# Recognition of an Ig-like domain by a helical minibinder

Target, an Ig-like domain-containing protein from Actinomycetes: MPGDPEPRYVLNRITPTEWVINDQRYPENDPRHLVACVYEYAETEVEVVWLRDLPLAIRYSDAYQVLEDVARMQDSSRATRPIAIPHLPPLLAT

Starting minibinder, 85 residues: HLSKRERRRYRRKQLKFLAFRIRRFAEFLRKVIRVASGGDDDDDDDGENGEAKLKSLLIEAKDRARSLSQSIALNIQILINLINQ

Modelled complex:
Amino acid sequence: MPGDPEPRYVLNRITPTEWVINDQRYPENDPRHLVACVYEYAETEVEVVWLRDLPLAIRYSDAYQVLEDVARMQDSSRATRPIAIPHLPPLLAT
Amino acid sequence: HLSKRERRRYRRKQLKFLAFRIRRFAEFLRKVIRVASGGDDDDDDDGENGEAKLKSLLIEAKDRARSLSQSIALNIQILINLINQ
Repeated sequence: MPGDPEPRYVLNRITPTEWVINDQRYPENDPRHLVACVYEYAETEVEVVWLRDLPLAIRYSDAYQVLEDVARMQDSSRATRPIAIPHLPPLLAT
Repeated sequence: HLSKRERRRYRRKQLKFLAFRIRRFAEFLRKVIRVASGGDDDDDDDGENGEAKLKSLLIEAKDRARSLSQSIALNIQILINLINQ
């Protein structure tokens, strides 16, 4: 595939109710590789344990939304802390 | 490459992660034990449906144990690497 970038963040399911979010910039044996652990305690309710200090929620409706927030936050993070609005299109997408 | 302060922070986070995974697995095992022993209330898991439910939970427990074992091994190696930096 010409020019398709590999995603930096990947959501990997490790049990029926648990996922990890990995940062592909770092190898598996680097402590920065693991960004979050996500646990589904109900059909539309997940809890997040953050290994990175991100100003993001700890409760989401599913693990994919956690991945989306991580990708959005890290793509837009630079000199100032961005406003995280997980349900709206990010202004930075333009 | 990580500073001494960063290594300490990552050690703490890795241990927090392991503790969280272990706690969730222990919670799942307590559910399996309740089903296998019929619980104090004996939810009337008599007959084939109770055995099928128990078998399904045991299969899932095996899968969860394998996943946790892999996480523990990897995370312990990460902790060793942090010490060796």

The site combined strands and loops. The target's strands presented the nonpolar Ile14, Cys37 and Val49, the aromatic Tyr39 and the acidic Glu18, while its loops supplied Pro31, Arg32, Leu34, Leu51 and Asp53. The binder's first helix covered most of this surface, and its second met the target around Thr15 and Pro31.

All structures and outcomes here were computed rather than measured, and real binding may differ.

## 1. Positions 20, 24 and 82

The first candidate changed the binder's phenylalanine 20 to asparagine, arginine 24 to glycine and leucine 82 to alanine. In helix 1, Phe20 had rested on target Tyr39, Glu47 and Val49, and Arg24 had touched target Tyr39 and formed a salt bridge with Glu47. In helix 2, Leu82 had met target Pro31.

Predicted affinity decreased sharply, and the starting design remained the running best. The model found no reliable placement for the candidate. Losing so much side-chain surface probably undermined the interface, although no one mutation could be blamed.

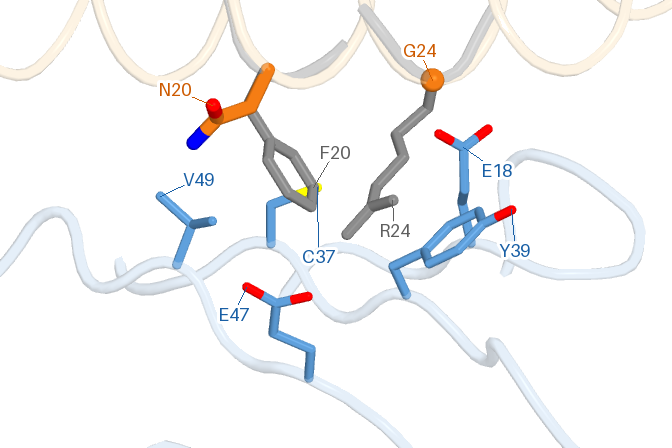
Phenylalanine 20 to asparagine and arginine 24 to glycine, overlaid on the earlier pose, with old side chains gray, new ones orange and target residues including Tyr39, Glu47 and Val49 blue. The close-ups each come from a single predicted structure, whose polar contacts are dashed; the text goes by what most predictions agree on, which may be fewer bonds.

## 2. Positions 17 and 79

Phenylalanine 17 to tyrosine was paired with leucine 79 to isoleucine. The phenyl ring, in helix 1, had lain against target Leu34, Cys37 and Leu51; the leucine, in helix 2, had no lasting target contact.

This candidate scored far above the starting design and became the running best. Tyrosine kept the same partners, isoleucine stayed off the target, and binder Arg21 gained contact with target Ile14. The added hydroxyl may have adjusted the ring's seating, but the contacts neither explained so large a gain nor separated the mutations.

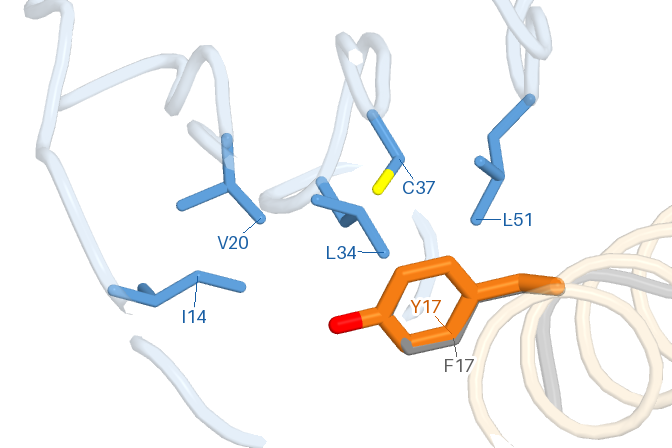
Phenylalanine 17 to tyrosine beside target Leu34, Cys37 and Leu51.

## 3. Positions 17 and 67

Next came tyrosine 17 to leucine and serine 67 to tryptophan. The tyrosine had covered target Leu34, Cys37 and Leu51, while the serine, in helix 2, only grazed target Ile14 and Thr15.

The pair was far inferior by the score and was dropped. Leucine no longer reached target Leu34. Tryptophan pressed against target Ile14, Thr15 and Glu18, while other binder residues lost contacts with target Ile14, Pro16 and Cys37. An underfilled nonpolar patch, crowding by the indole, or both could have been responsible.

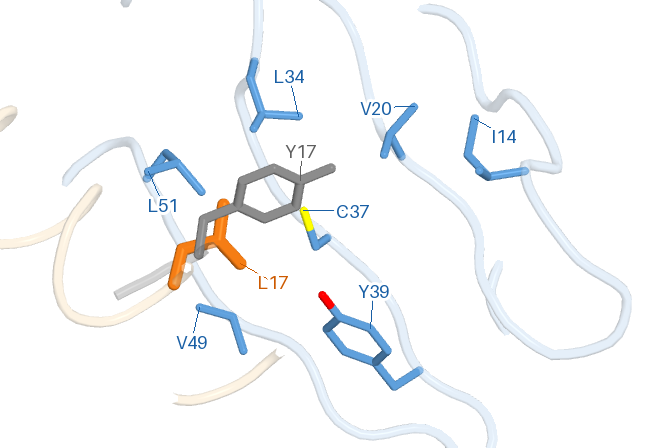
Tyrosine 17 to leucine among target Val20, Leu34, Cys37 and Leu51.

## 4. Position 24

A single mutation, arginine 24 to valine, replaced the side chain that lay along target Tyr39 and paired with Glu47.

Predicted affinity decreased, so arginine stayed. Valine touched target Glu18 and Tyr39 but could form no salt bridge. This acidic part of the site appeared to suit a long, polar side chain better than a short hydrocarbon.

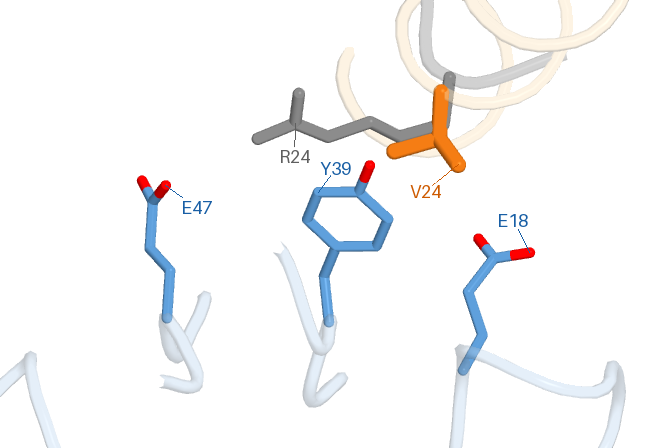
Arginine 24 to valine near target Glu18, Tyr39 and Glu47.

## 5. Position 14

Glutamine 14 to tyrosine altered a helix 1 residue that had only brushed target Pro31 and Leu51.

The candidate scored above the running best and replaced it. Its ring settled against target Pro31, Leu34 and Leu51, with a hydrogen bond to the Pro31 backbone. Elsewhere, binder Arg9 reached target Asp53, while binder Arg64 lost polar links to target Thr17 and Glu18. In this setting, fuller coverage of the loops probably outweighed those losses.

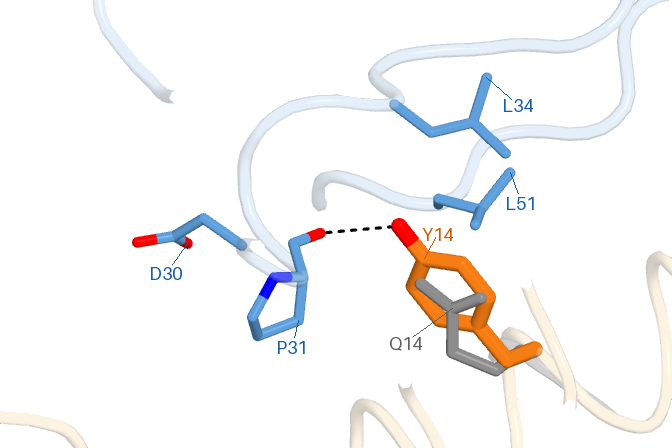
Glutamine 14 to tyrosine beside target Pro31, Leu34 and Leu51.

## 6. Positions 4, 13 and 14

This candidate combined lysine 4 to alanine, lysine 13 to glutamine and tyrosine 14 to glutamine. Binder Lys4 had no regular partner, Lys13 had touched target Leu51 and paired with Asp53, and the tyrosine had spanned target Pro31, Leu34 and Leu51.

It scored below the running best and was set aside. Binder Gln13 traded the salt bridge for a hydrogen bond to the target's Leu51 backbone, Ala4 stayed clear, and Gln14 merely skimmed target Pro31 and Leu34. Losing the ring was a plausible cause, though not an isolated one.

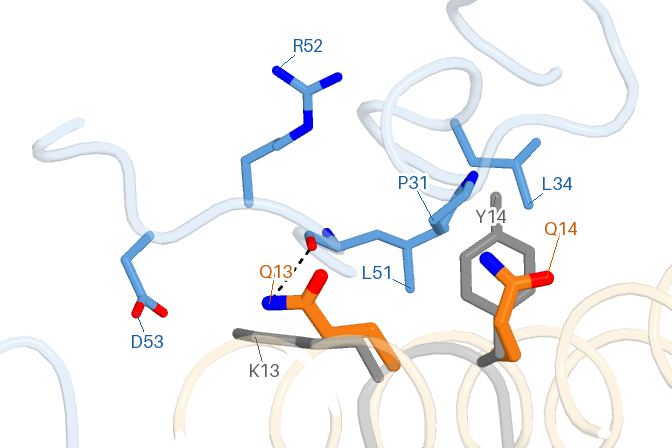
Tyrosine 14 to glutamine and lysine 13 to glutamine near target Pro31, Leu51 and Asp53, with the old binder overlaid on the new pose.

## 7. Position 17

Tyrosine 17 to tryptophan enlarged the ring facing target Leu34, Cys37 and Leu51.

Predicted affinity decreased greatly, and tyrosine was retained. The indole touched the same residues, so the contacts offered no explanation. One possibility was that this patch required a particular shape, which a single ring matched better than a fused pair.

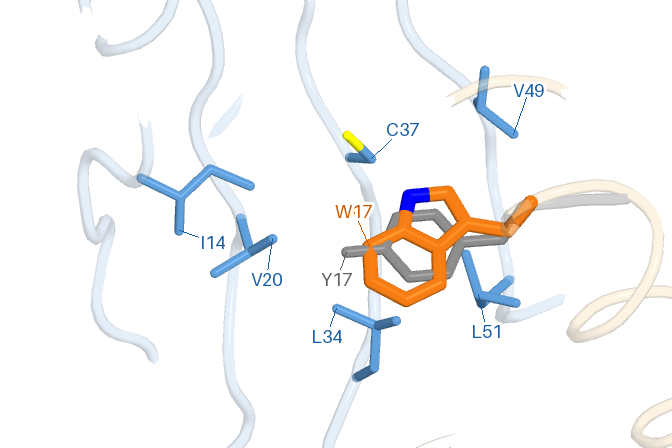
Tyrosine 17 to tryptophan among target Val20, Leu34, Cys37 and Leu51.

## 8. Positions 2, 14 and 20

Leucine 2 to phenylalanine, tyrosine 14 to glutamine and phenylalanine 20 to tryptophan came together. The leucine, in the binder's N-terminal loop, had touched target Arg32. The tyrosine had covered target Pro31, Leu34 and Leu51, and the phenylalanine had rested on target Tyr39 and Val49.

Superior by the score, this candidate became the running best. Binder Trp20 spread across target Ile14, Glu18, Cys37, Val38, Tyr39 and Val49. Binder Phe2 met target Pro31 and Arg32, whereas the glutamine kept only Pro31. Binder Lys16 also gained contact with target Val49 and Leu51 and a hydrogen bond to the Trp50 backbone. Broader coverage of the strands likely helped, but the gain belonged to the combination.

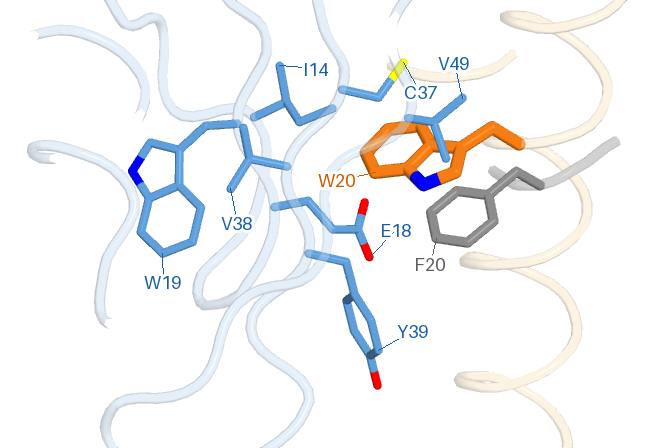
Phenylalanine 20 to tryptophan over target Ile14, Glu18, Cys37, Tyr39 and Val49.

## 9. Positions 10 and 13

In helix 1, tyrosine 10 to histidine accompanied lysine 13 to glutamine. The tyrosine had leaned on target Pro31 and Arg32; the lysine had touched target Leu51 and paired with Asp53.

Predicted affinity was essentially unchanged, and the running best stood. Histidine retained only target Pro31, while binder Gln13 and Gln14 formed hydrogen bonds to the target backbone at Leu51 and Pro31, respectively. Either these compensated or the lost interactions had contributed little.

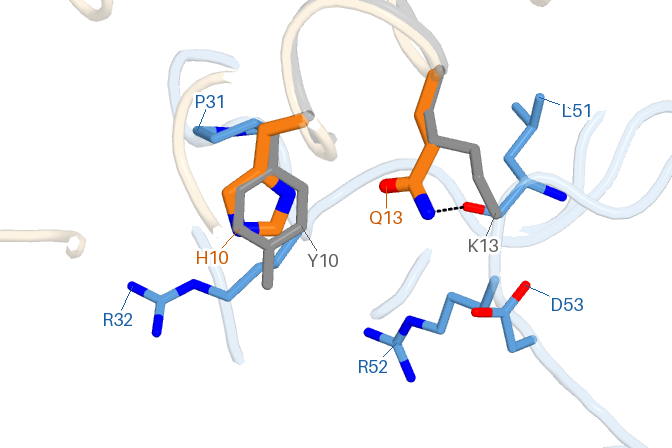
Lysine 13 to glutamine and tyrosine 10 to histidine near target Pro31, Arg32, Leu51 and Asp53.

## 10. Position 71

Serine 71 to threonine added a methyl group at a helix 2 position with no persistent target contact.

The candidate scored about level with the running best and was not adopted. Threonine likewise found no partner. Binder Glu60 lost its contact with target Pro16, apparently at little cost.

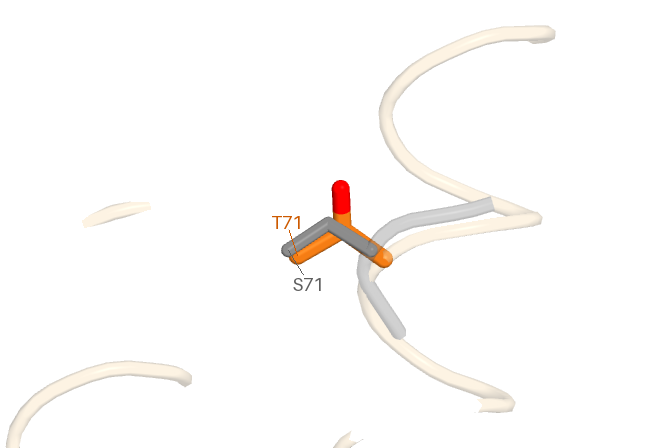
Serine 71 to threonine, with no target residue near enough to show.

## 11. Positions 2, 14 and 71

Phenylalanine 2 to leucine and glutamine 14 to tyrosine were joined with serine 71 to threonine. The phenylalanine had touched target Pro31 and Arg32, the glutamine only Pro31, and the serine nothing consistently.

Predicted affinity decreased steeply, leaving the running best in place. Tyrosine recovered its earlier loop contacts and hydrogen bond, but leucine held only target Arg32, and binder Lys16 lost its hold on target Val49, Trp50 and Leu51. Since the threonine had been neutral alone, the likelier causes were the loss of binder Phe2 or a poor match between Tyr14 and Trp20. A previously favorable mutation did not guarantee a gain in new surroundings.

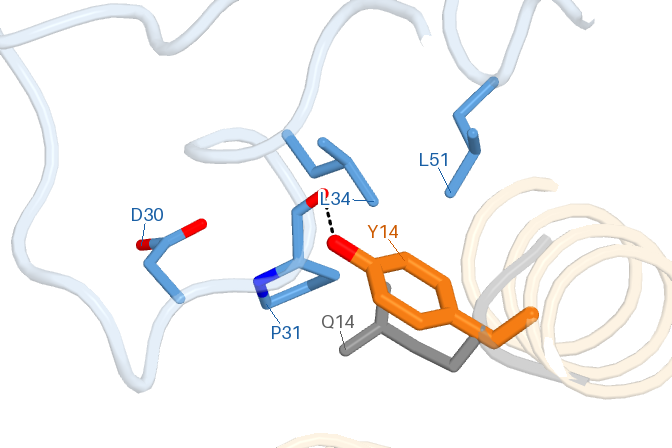
Glutamine 14 to tyrosine near target Asp30, Pro31, Leu34 and Leu51.

## 12. Positions 20, 24 and 60

The mutations were tryptophan 20 to tyrosine, arginine 24 to lysine and glutamate 60 to methionine. The indole had spanned the target's strands, the arginine had touched target Glu18 and hydrogen-bonded to Tyr39, and the glutamate, in helix 2, had met target Pro16.

This candidate scored far below the running best and was discarded. Binder Tyr20 and Lys24 both made polar links to target Glu47, but the smaller ring missed target Ile14, Glu18, Cys37 and Val38. Methionine found no stable partner. The new polar bonds probably could not replace the lost coverage, although any of the mutations might have contributed.

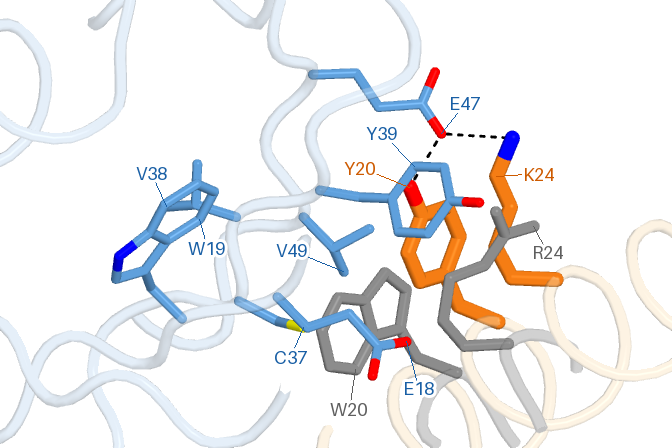
Tryptophan 20 to tyrosine and arginine 24 to lysine beside target Glu18, Tyr39, Glu47 and Val49.

## 13. Position 33

Isoleucine 33 to alanine shortened a helix 1 side chain that had no sustained contact with the target.

Predicted affinity held about steady, and the mutation was not kept. Alanine also lay outside the interface, suggesting that bulk here mattered little to recognition.

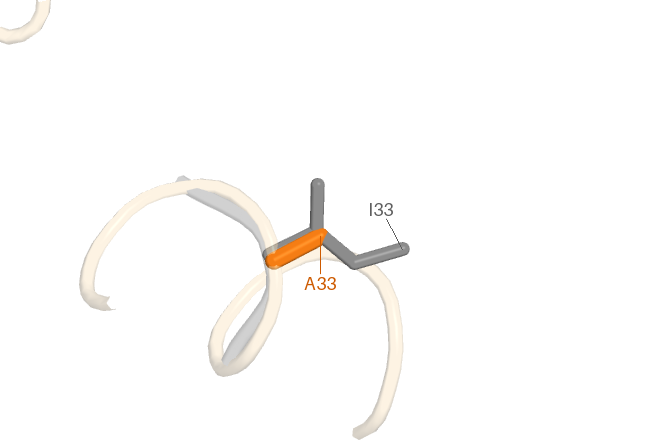
Isoleucine 33 to alanine, with no target residue in range.

## 14. Position 49

Asparagine 49 to serine exchanged small polar residues in the binder's second helix, at a position without a regular target partner.

The two designs were comparable by the score, so asparagine remained. Serine did not engage the target either, which probably accounted for the tie.

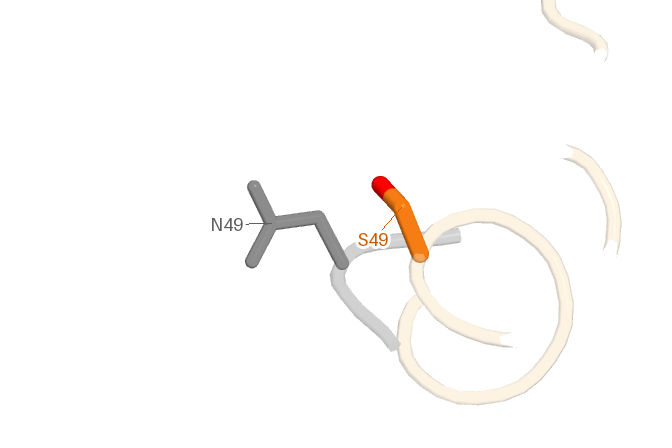
Asparagine 49 to serine, with no target residue close by.

## 15. Positions 10, 39 and 45

Tyrosine 10 to histidine was combined with glycine 39 to glutamate and aspartate 45 to glutamate. The tyrosine had contacted target Pro31 and Arg32; the others, in the loop between the binder's helices, had no settled target contacts.

No appreciable change in predicted affinity followed, and the running best was retained. Histidine again kept only target Pro31, and neither glutamate joined the interface. The ring's contact with target Arg32 appeared dispensable.

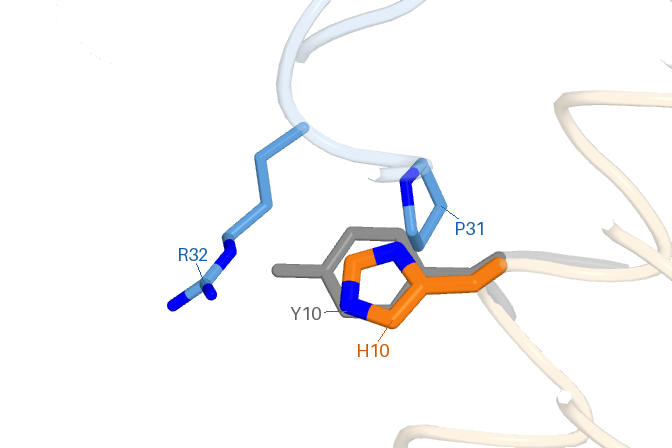
Tyrosine 10 to histidine beside target Pro31 and Arg32.

## 16. Positions 13 and 70

Lysine 13 to glutamine came with glutamine 70 to serine. The lysine had engaged target Leu51 and Asp53, whereas the glutamine, in helix 2, had no enduring partner.

The candidate scored on a par with the running best and did not displace it. Binder Ser70 stayed off the target, and Gln13 lay against target Leu51 and bonded to its backbone. A neutral hydrogen bond seemed an adequate substitute for the salt bridge.

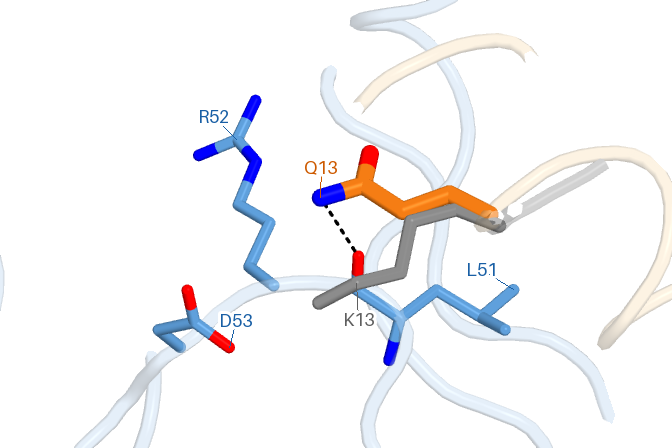
Lysine 13 to glutamine beside target Leu51, Arg52 and Asp53.

## 17. Positions 4, 10 and 13

Lysine 4 to alanine, tyrosine 10 to histidine and lysine 13 to glutamine were made together. Binder Lys4 had been unengaged, Tyr10 had touched target Pro31 and Arg32, and binder Lys13 had met target Leu51 and Asp53.

Predicted affinity stayed much the same, and none was carried forward. Alanine remained free, histidine touched target Pro31, and glutamine touched target Leu51, this time without the backbone bond. Binder Gln14 did bond to the target's Pro31 backbone. The salt bridge again seemed inessential, perhaps because water competes well for exposed charges.

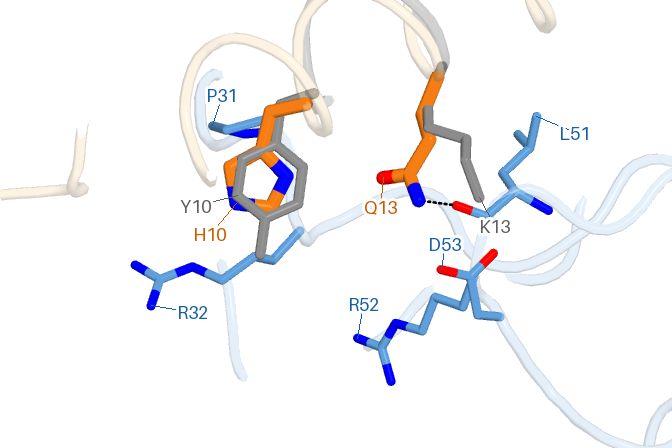
Lysine 13 to glutamine and tyrosine 10 to histidine with target Pro31, Arg32, Leu51 and Asp53.

## 18. Positions 4 and 77

Lysine 4 to alanine, in helix 1, was paired with glutamine 77 to asparagine, in helix 2. Neither original residue had consistently touched the target.

The result was a near tie by the score, and the running best continued. Both replacements stayed outside the interface, where removing a charge and shortening an amide apparently mattered little.

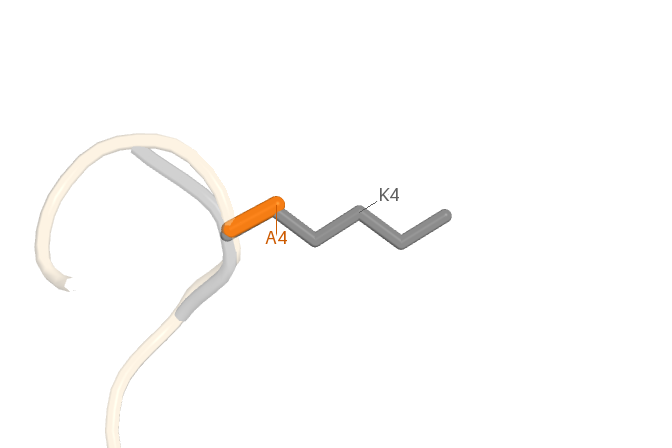
Lysine 4 to alanine, with no target residue near enough to appear.

## 19. Position 20

Tryptophan 20 to asparagine put a small amide in place of the indole that covered target Ile14, Glu18, Cys37, Val38, Tyr39 and Val49.

A large decrease in predicted affinity followed, and tryptophan stayed. Asparagine reached only target Tyr39, to which it hydrogen-bonded. Binder Gln14 lost target Pro31, and binder Lys16 lost target Val49 and Trp50. Made alone, this mutation suggested that the indole both covered the strands and helped seat neighboring parts of its helix.

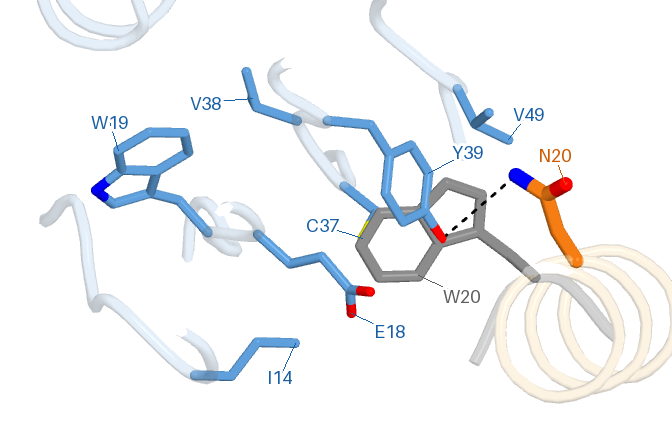
Tryptophan 20 to asparagine over target Ile14, Glu18, Cys37, Tyr39 and Val49.

## The final design and what the target favored

The best design overall was candidate 8: HFSKRERRRYRRKQLKYLAWRIRRFAEFLRKVIRVASGGDDDDDDDGENGEAKLKSLLIEAKDRARSLSQSIALNIQIIINLINQ

It scored far above the starting design, and its interface was predicted with confidence. It carried leucine 2 to phenylalanine, phenylalanine 17 to tyrosine, phenylalanine 20 to tryptophan and leucine 79 to isoleucine.

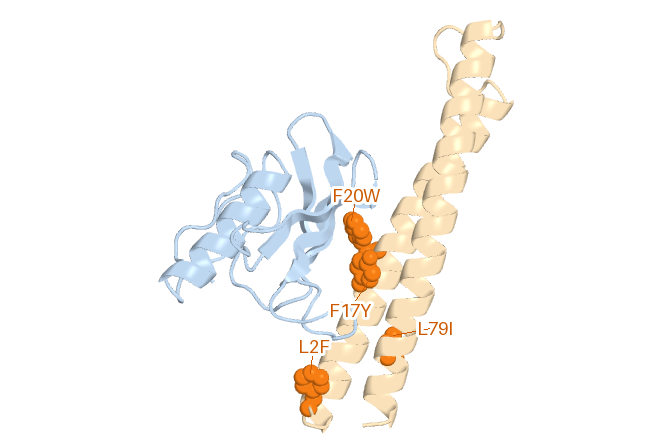
The final complex, with the target pale blue, the binder pale orange and side chains that differ from the start as orange spheres.

The predictions favored two aromatic anchors on the binder's first helix, each sized to its patch. Position 17 suited tyrosine, against target Val20, Leu34, Cys37 and Leu51, while position 20 suited tryptophan, spread across the strands. Long basic side chains flanked them: binder Arg24 beside target Glu18 and Tyr39, and binder Lys16 at the target's Trp50 backbone.

Around target Pro31, the favored arrangement combined binder Phe2 and Gln14, supported by Tyr10, Ile78 and Leu82. Tyrosine at binder position 14 increased predicted affinity alongside Phe20, but no such benefit was established alongside Trp20. Histidine at 10, glutamine at 13 and most changes away from the interface were tolerated without gain.

The predictions argued against tryptophan at binder position 17, asparagine at 20 and valine at 24, and, less directly, against leucine at 17 and tyrosine at 20. Above all, they favored keeping fitted aromatic coverage of the nonpolar center over trading it for new hydrogen bonds.